# Changing a nanobody against a molybdopterin synthase sulfur carrier subunit

The target was the molybdopterin synthase sulfur carrier subunit from a Cloacimonadota bacterium.

Target sequence: MQIRVIYFAVYAELLGKRQEAVTLEKETSVSDLFQRLTQGIQNQDSLFLHTVFAVNEDYVEPSHILQEGDEVVFIPPVSGG

Starting nanobody, numbered sequentially along its chain: QVKLQESGGGLVQPGESLTLSCAVSVRDFRIYLMGWYRQAPGKQREMVASIFSSGSAYYLDSVKGRFTVSRDNTKNTVKLQMNSLKPEDTAIYYCNALIRTDDGLDQYWGQGTQVTVSS

Predicted complex (target, then binder):
């Protein structure tokens, strides 16, 4: 299953990219995706707790199960303009 | 190009209501994720509410049930209805627009409108 992740603000800086294609197993949740992509980053738990998730222009809970071709955005709780 | 103008701020007492409005000067308003952020003195700017053109909305936990975001896609406006205001809501409130581009997201800000809730 292939999806696209779009990084915004602090996530673009932390991960050094603005977007990427990711190959996932079936039944992968948004929270599973977040943990995988931010593996090894300091303050991962704090970032997760405060991040807003959207899939295909709709806000979702972290438990949301991803589908083929989904477009996922990580929206941080604070924004530097 | 993209211009955002907030209005509706002011001084109110705890428990009162205000409605903020944002006029957005763009050709295709529907492609923007619209939102309200706030910044209190000495604090980081935080998302308060945001809304897709579909009407799908997000709210900061501390304002859920008190604040309502809405948008009028024919008038290119976004509104924030703020009820049961508390001193903690005192901040400059900013209108924000996000748009998907080929290589990520672009972001635009208004100049802000002051909301003061004094006891």
């Amino acid at each position: 299953m292939q999806i696209r992740v779009i990084y915004f603000a602090v996530y673009a800086e932390l991960l050094g990219k603005r977007q990427e294609a990711v190959t996932l197993e079936k039944e992968t949740s948004v929270s599973d995706l977040f943990q995988r992509l931010t593996q090894g980053i300091q303050n991962q738990d704090s970032l997760f707790l405060h991040t807003v998730f959207a899939v295909n222009e709709d806000y979702v809970e972290p438990s949301h199960i991803l589908q083929e071709g989904d477009e996922v955005v990580f929206i941080p709780p604070v924004s530097g303009g | 190009q993209v211009k955002l103008q907030e209005s509706g701020g002011g001084l109110v007492q705890p428990g009162e209501s205000l409605t903020l409005s944002c006029a957005v000067s763009v050709r295709d308003f529907r492609i923007y994720l619209m939102g309200w952020y706030r910044q209190a003195p000495g604090k980081q700017r935080e998302m308060v509410a945001s809304i897709f053109s579909s009407g799908s909305a997000y709210y900061l936990d501390s304002v859920k049930g008190r604040f309502t975001v809405s948008r009028d896609n024919t008038k290119n406006t976004v509104k924030l209805q703020m009820n049961s205001l508390k001193p903690e809501d005192t901040a400059i409130y900013y209108c924000n627009a996000l748009i998907r581009t080929d290589d990520g997201l672009d972001q635009y800000w208004g100049q802000g409108t002051q909301v003061t809730v004094s006891s």

All structures and binding effects here were computed, not measured.

## A57F and Q107Y

In the starting binder, A57 in CDR2 grazed target Y59, while Q107 in CDR3 packed against target F8 and hydrogen-bonded to target S79. Making both aromatic left the ranking about level, so the starting design remained the incumbent.

Binder Y107 kept the packing and hydrogen-bonded to the backbone of target G80 and G81, while binder F57 stayed peripheral. The mutant may simply have traded comparable interactions.

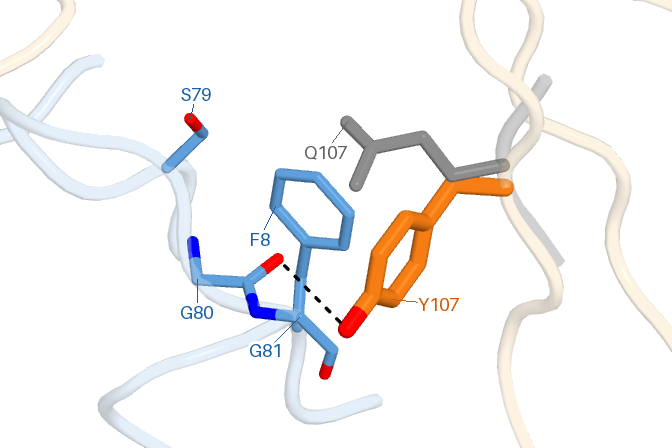
Q107Y, with the old side chain in gray, the new one in orange, and target F8, S79, G80 and G81 in blue. Throughout, dashed lines are the polar contacts of just the one model drawn; the text goes by what most predictions agree on, which may be fewer bonds.

## L33R and S50R

Arginines replaced binder L33, which lightly touched target Y59 and I75, and binder S50, which hydrogen-bonded to that tyrosine. The mutant ranked far lower and had no reliable pose. Long, charged side chains probably fitted poorly against this largely nonpolar patch.

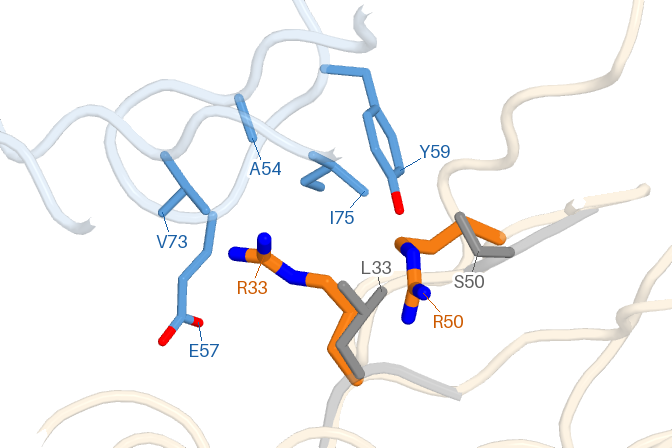
L33R and S50R laid onto the earlier design's pose, near target Y59, V73 and I75.

## S56L and Q107T

Binder S56 lay against target D58, hydrogen-bonding to it and to the backbone of target Y59. It became leucine, while binder Q107, the partner of target F8 and S79, became threonine.

The pair was predicted to diminish binding greatly, and no convincing complex emerged. Leucine cannot make serine's side-chain hydrogen bonds, and threonine has less reach than glutamine, so either could have been responsible.

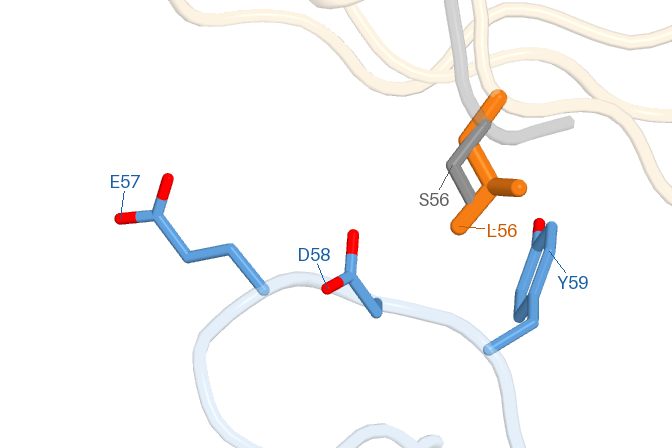
S56L beside target E57, D58 and Y59.

## D102N and L105I

Both changes fell in the binder's CDR3. The backbone of D102 hydrogen-bonded to target Q19, and that of L105 to target R18, with the leucine side chain resting on target I6 and F8.

This mutant ranked lower, and its placement was uncertain. Isoleucine branches closer to the backbone and may have disturbed the fit, though the lost charge at binder position 102 could also have mattered.

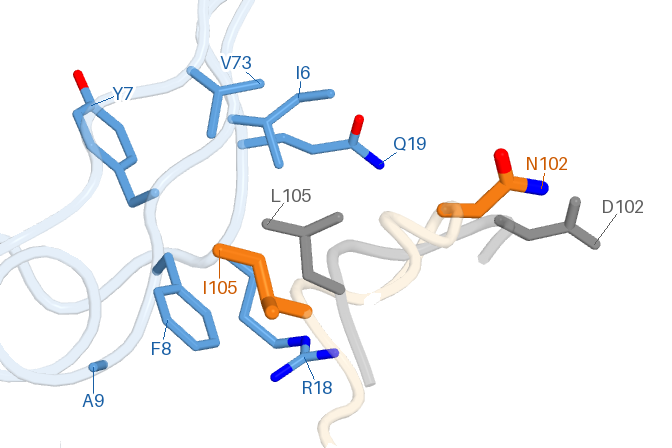
L105I and D102N superimposed on the earlier design's pose, with target I6, F8, R18 and Q19.

## S54G and L98I

Binder S54 only brushed target E57, whereas binder L98 packed against target F8. With glycine and isoleucine in their places, the modelled interface improved, and the mutant became the incumbent.

Binder I98 still met target F8, the glycine had no steady partner, and binder D103 gained packing against target R18. A freer CDR2 turn or a better-shaped contact with the phenylalanine ring might explain the gain, but the changes were not tested separately.

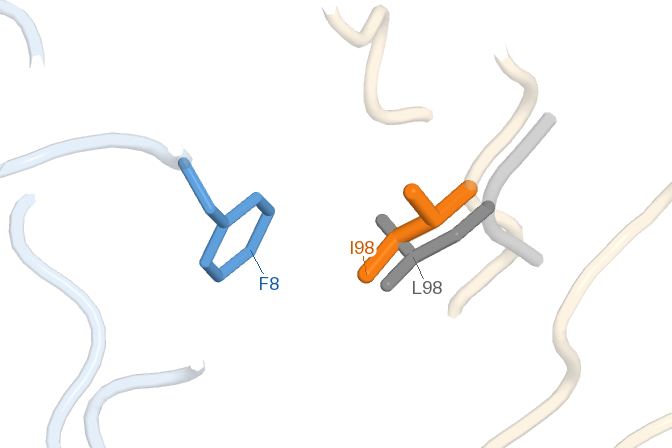
L98I next to target F8.

## F52R and T101E

The ring of binder F52 lay across target A54, E57, D58 and Y59, while binder T101 skimmed target R18. Changing them to arginine and glutamate sent the ranking far lower and left no trustworthy pose.

Each new charge had an opposite charge nearby on the target. Any attraction seemingly failed to make up for the loss of a broad aromatic contact, although the glutamate may have carried its own cost.

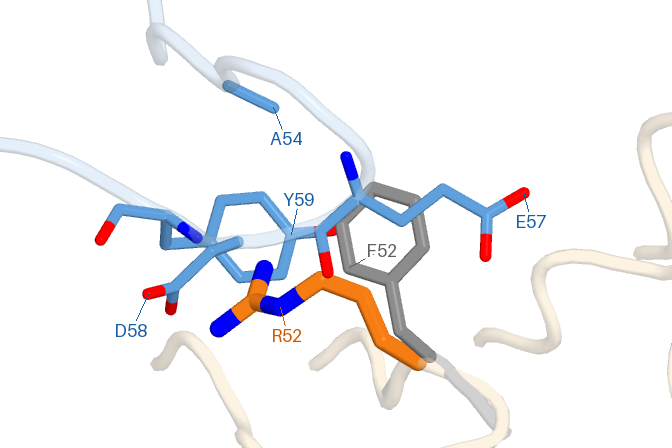
F52R placed on the earlier design's pose, among target A54, E57, D58 and Y59.

## L33Y and D103L

Tyrosine replaced binder L33, at the fringe of target Y59 and I75. Leucine replaced binder D103, which held target R18 through a salt bridge, packing and a backbone hydrogen bond.

Predicted binding diminished, and the binder could not be placed with confidence. The tyrosine may have been too bulky, or the leucine a poor neighbor for arginine's charged tip.

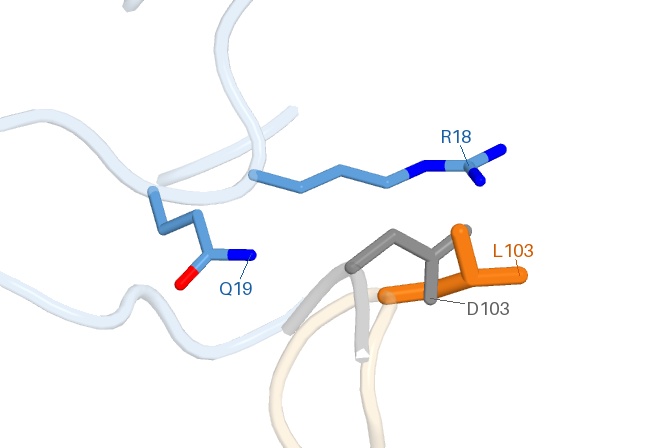
D103L with target R18 and Q19.

## F29L, M34L and Y58E

Binder F29 and M34 in CDR1 had no lasting contact with the target, while binder Y58 packed against target V52 and Y59. The triple mutant ranked higher and took over as the incumbent.

Binder E58 kept the same partners, and neither leucine engaged the target. Elsewhere, binder Y32 gained packing on target E57 and V73, and binder L105 on target V73, while binder M47 and D103 lost packing. The CDR1 changes may have repositioned that loop, but no single change could be credited.

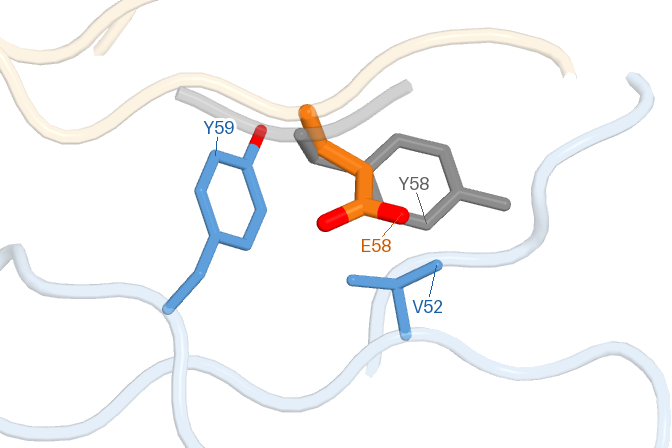
Y58E against target V52 and Y59.

## F52K and R100N

Lysine took the place of binder F52, the ring covering target A54 and E57 through Y59. Asparagine replaced binder R100, which leaned on target I6 and formed a salt bridge with target E71, close to the like charge of target R4.

A steep fall in ranking followed, with no dependable pose. Losing both the ring and the salt bridge plausibly outweighed any relief from charge repulsion.

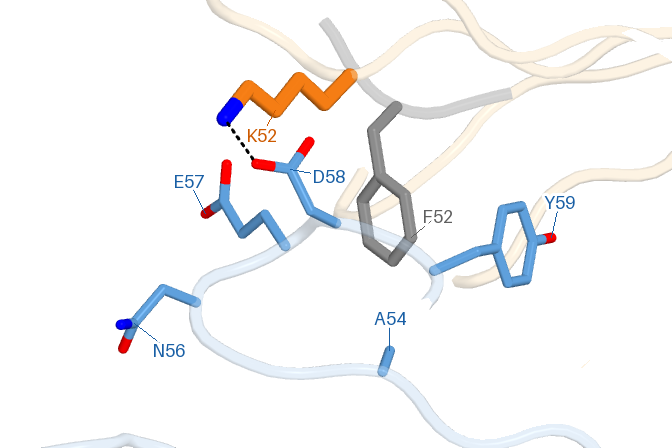
F52K amid target A54, E57, D58 and Y59.

## G104S and D106P

Binder G104 made glancing contact with target I6, R18 and Q19, and binder D106 formed a salt bridge with that arginine. Serine and proline here were predicted to diminish binding sharply.

The bound arrangement was unresolved. Glycine permits unusual backbone angles and proline restricts them, so the pair may have distorted CDR3 as well as removing a useful charge.

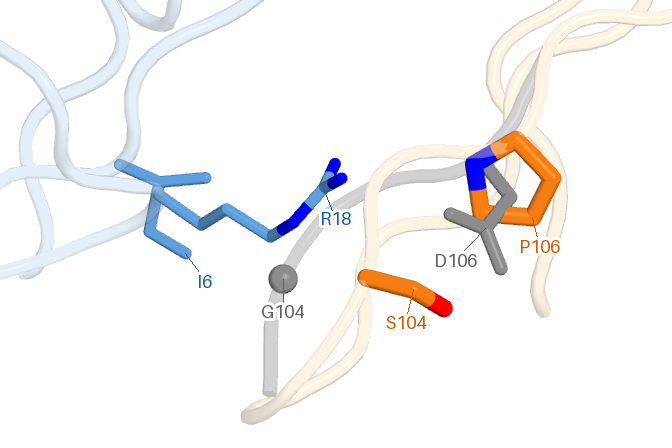
G104S and D106P near target I6 and R18.

## Y32T, F52Y and L105I

This mutant altered the binder's packing in every CDR: Y32 on target E57 and V73, F52 on the patch around target A54, and L105 on target I6, F8 and V73. It ranked far below the incumbent and yielded no credible pose.

A lost ring, an added hydroxyl and a shifted branch could each have spoiled a close fit, and their effects could not be separated.

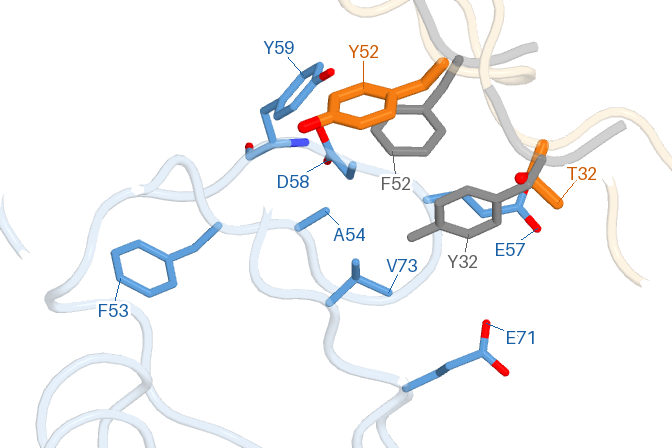
F52Y and Y32T overlaid on the earlier design's pose, with target A54, E57, Y59 and V73.

## S50L and S56D

Binder S50 hydrogen-bonded to target Y59, and binder S56 to target D58 and the Y59 backbone. Swapping in leucine and aspartate made little difference to the ranking, and the incumbent stayed.

Those hydrogen bonds disappeared, but binder L50 packed against target V52, binder L33 reached target I75, and binder F52 reached both while leaving target E57. New nonpolar contact apparently offset the polar losses.

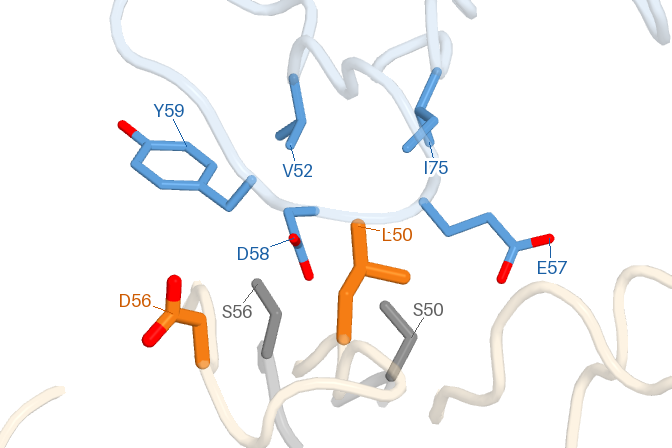
S56D and S50L with target V52, D58, Y59 and I75.

## T101V and D103N

Binder T101, in faint contact with target R18, became valine. Binder D103, tied to the same arginine by a salt bridge and a backbone hydrogen bond, became asparagine. Together they were predicted to boost binding, and both were carried forward.

Binder N103 hydrogen-bonded to target R18 and, through its backbone, to target Q19. Binder R100 gained a salt bridge with target E57, and binder Y37 packed against target V78. A neutral polar group thus seemed sufficient at binder position 103, perhaps helped by a small shift of the loop.

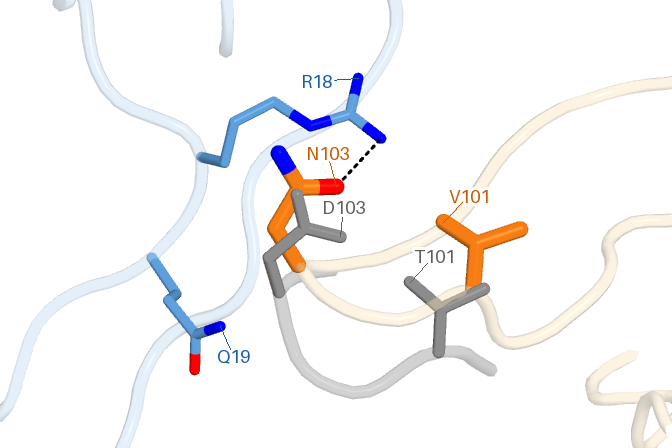
D103N and T101V beside target R18 and Q19.

## Y32R and S56D

Arginine replaced binder Y32, which rested on target E57 and V73, and aspartate replaced binder S56, the partner of target D58 and Y59. The ranking dropped a long way, and no pose was well supported.

S56D had been tolerated alongside S50L, which cast suspicion on the loss of the tyrosine. However, an aspartate beside acidic target D58 might have cost more without that leucine's packing.

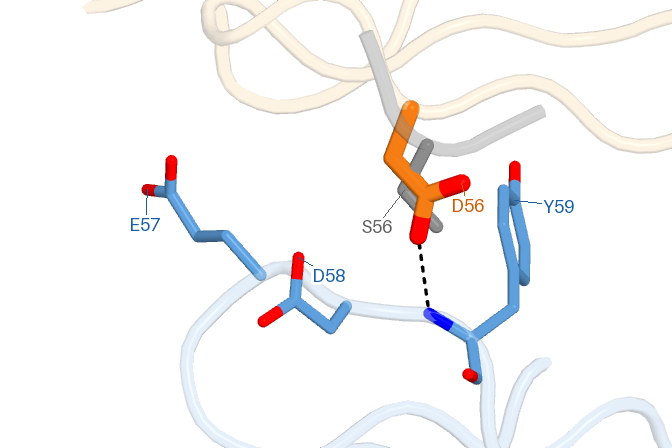
S56D near target E57, D58 and Y59.

## Y32L and R100L

Leucine was tried at both binder Y32, which covered target E57 and V73, and binder R100, now salt-bridged to target E57 and E71. The modelled interface deteriorated severely.

Binder L32 retained target E57 but lost target V73, and binder L100 merely grazed target I6. A new hydrogen bond from binder S53 to target E57 was probably poor compensation for the missing salt bridges and aromatic packing.

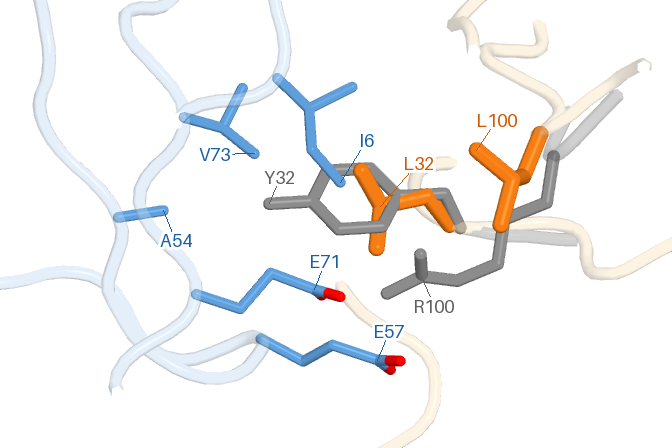
Y32L and R100L with target I6, E57, E71 and V73.

## L33M, I98M and L105I

These changes exchanged one hydrophobic shape for another. Binder L33 sat against target Y59, binder I98 against target F8, and binder L105 against target I6, F8 and V73. The mutant ranked much lower.

Binder M33 moved to target I75, and binder M98 kept target F8, but binder I105 lost that ring. The salt bridge from binder R100 to target E57 also went. Every mutant containing L105I had fared poorly, suggesting that leucine's shape mattered, though the change was never tested alone.

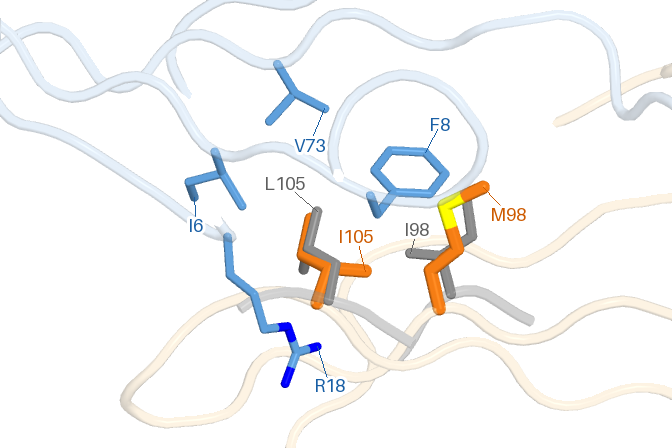
L105I and I98M among target I6, F8, R18 and V73.

## L33I and S50W

Binder L33 and S50 both met target Y59, the first by packing and the second by a hydrogen bond. With isoleucine and tryptophan there, predicted binding diminished drastically, and the model settled on no clear complex.

Binder position 50 had accepted leucine, so tryptophan, like arginine earlier, may have exceeded the available room. Both of those mutants also changed binder L33, however.

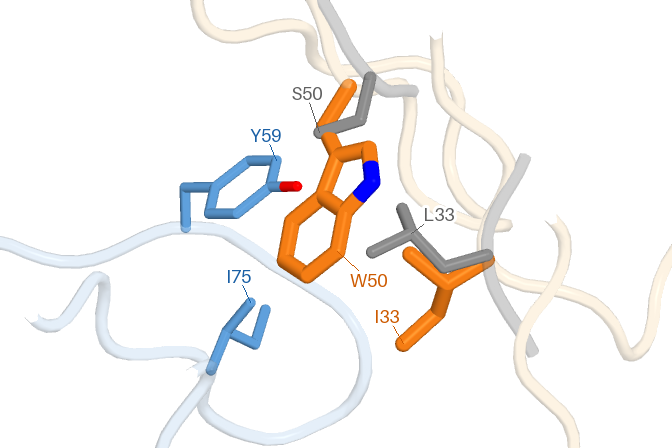
S50W and L33I mapped onto the earlier design's pose, beside target Y59 and I75.

## S50G and S56N

Glycine replaced binder S50, removing the hydroxyl that bonded to target Y59. Asparagine replaced binder S56, which engaged target D58 and the Y59 backbone. This mutant ranked higher and became the incumbent.

Binder N56 kept the hydrogen bonding and packing with target D58, while binder G50 scarcely reached target Y59. Binder L33 and E58 lost packing against target Y59 and V52, respectively. The contacts did not explain the improvement.

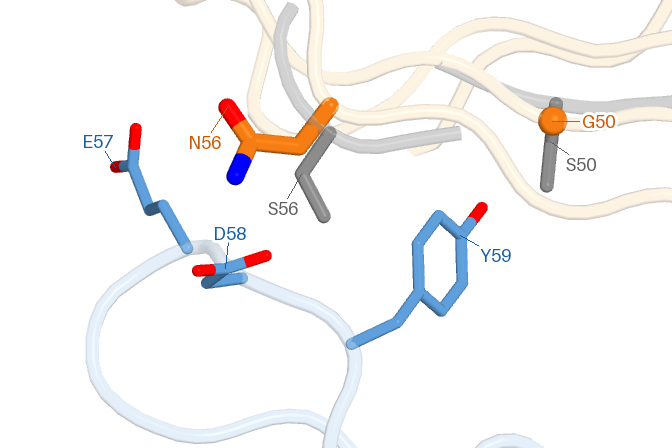
S56N and S50G with target E57, D58 and Y59.

## The resulting design

The best design carried F29L, M34L, S50G, S54G, S56N, Y58E, L98I, T101V and D103N. It ranked far higher than the start, and its interface was predicted with confidence.

Final sequence: QVKLQESGGGLVQPGESLTLSCAVSVRDLRIYLLGWYRQAPGKQREMVAGIFSGGNAEYLDSVKGRFTVSRDNTKNTVKLQMNSLKPEDTAIYYCNAIIRVDNGLDQYWGQGTQVTVSS

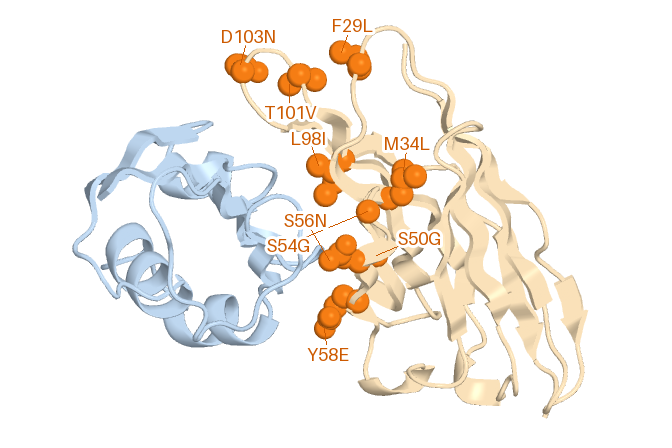
The whole final complex, with the target in pale blue, the binder in pale orange, and side chains that differ from the start as orange spheres.

## What this target wants from a binder

The predictions favored closely fitted packing on the target's strands and neighboring loops. Binder F52 lay across target A54 and E57 through Y59, and binder Y32 covered target E57 and V73. Aliphatic side chains served nearby, with binder I98 on target F8 and binder L105 spanning target I6, F8 and V73. The binder's framework added Y37, R45 and W109 around target V78.

Around that core, the favored residues were polar or charged. Binder R100 paired with target E57 and E71, binder R30 with target E57, and binder D106 with target R18. Neutral asparagines at binder positions 56 and 103 suited target D58 and R18, and glycines were accommodated at binder positions 50 and 54.

Because changes always came in groups, the warnings are inferences. The predictions argued against replacing binder Y32, F52 or R100, placing very large side chains at position 50, or stiffening CDR3 with proline at position 106. Mutants that changed binder L33 or L105 also consistently ranked lower, even when the swap was as mild as leucine to isoleucine.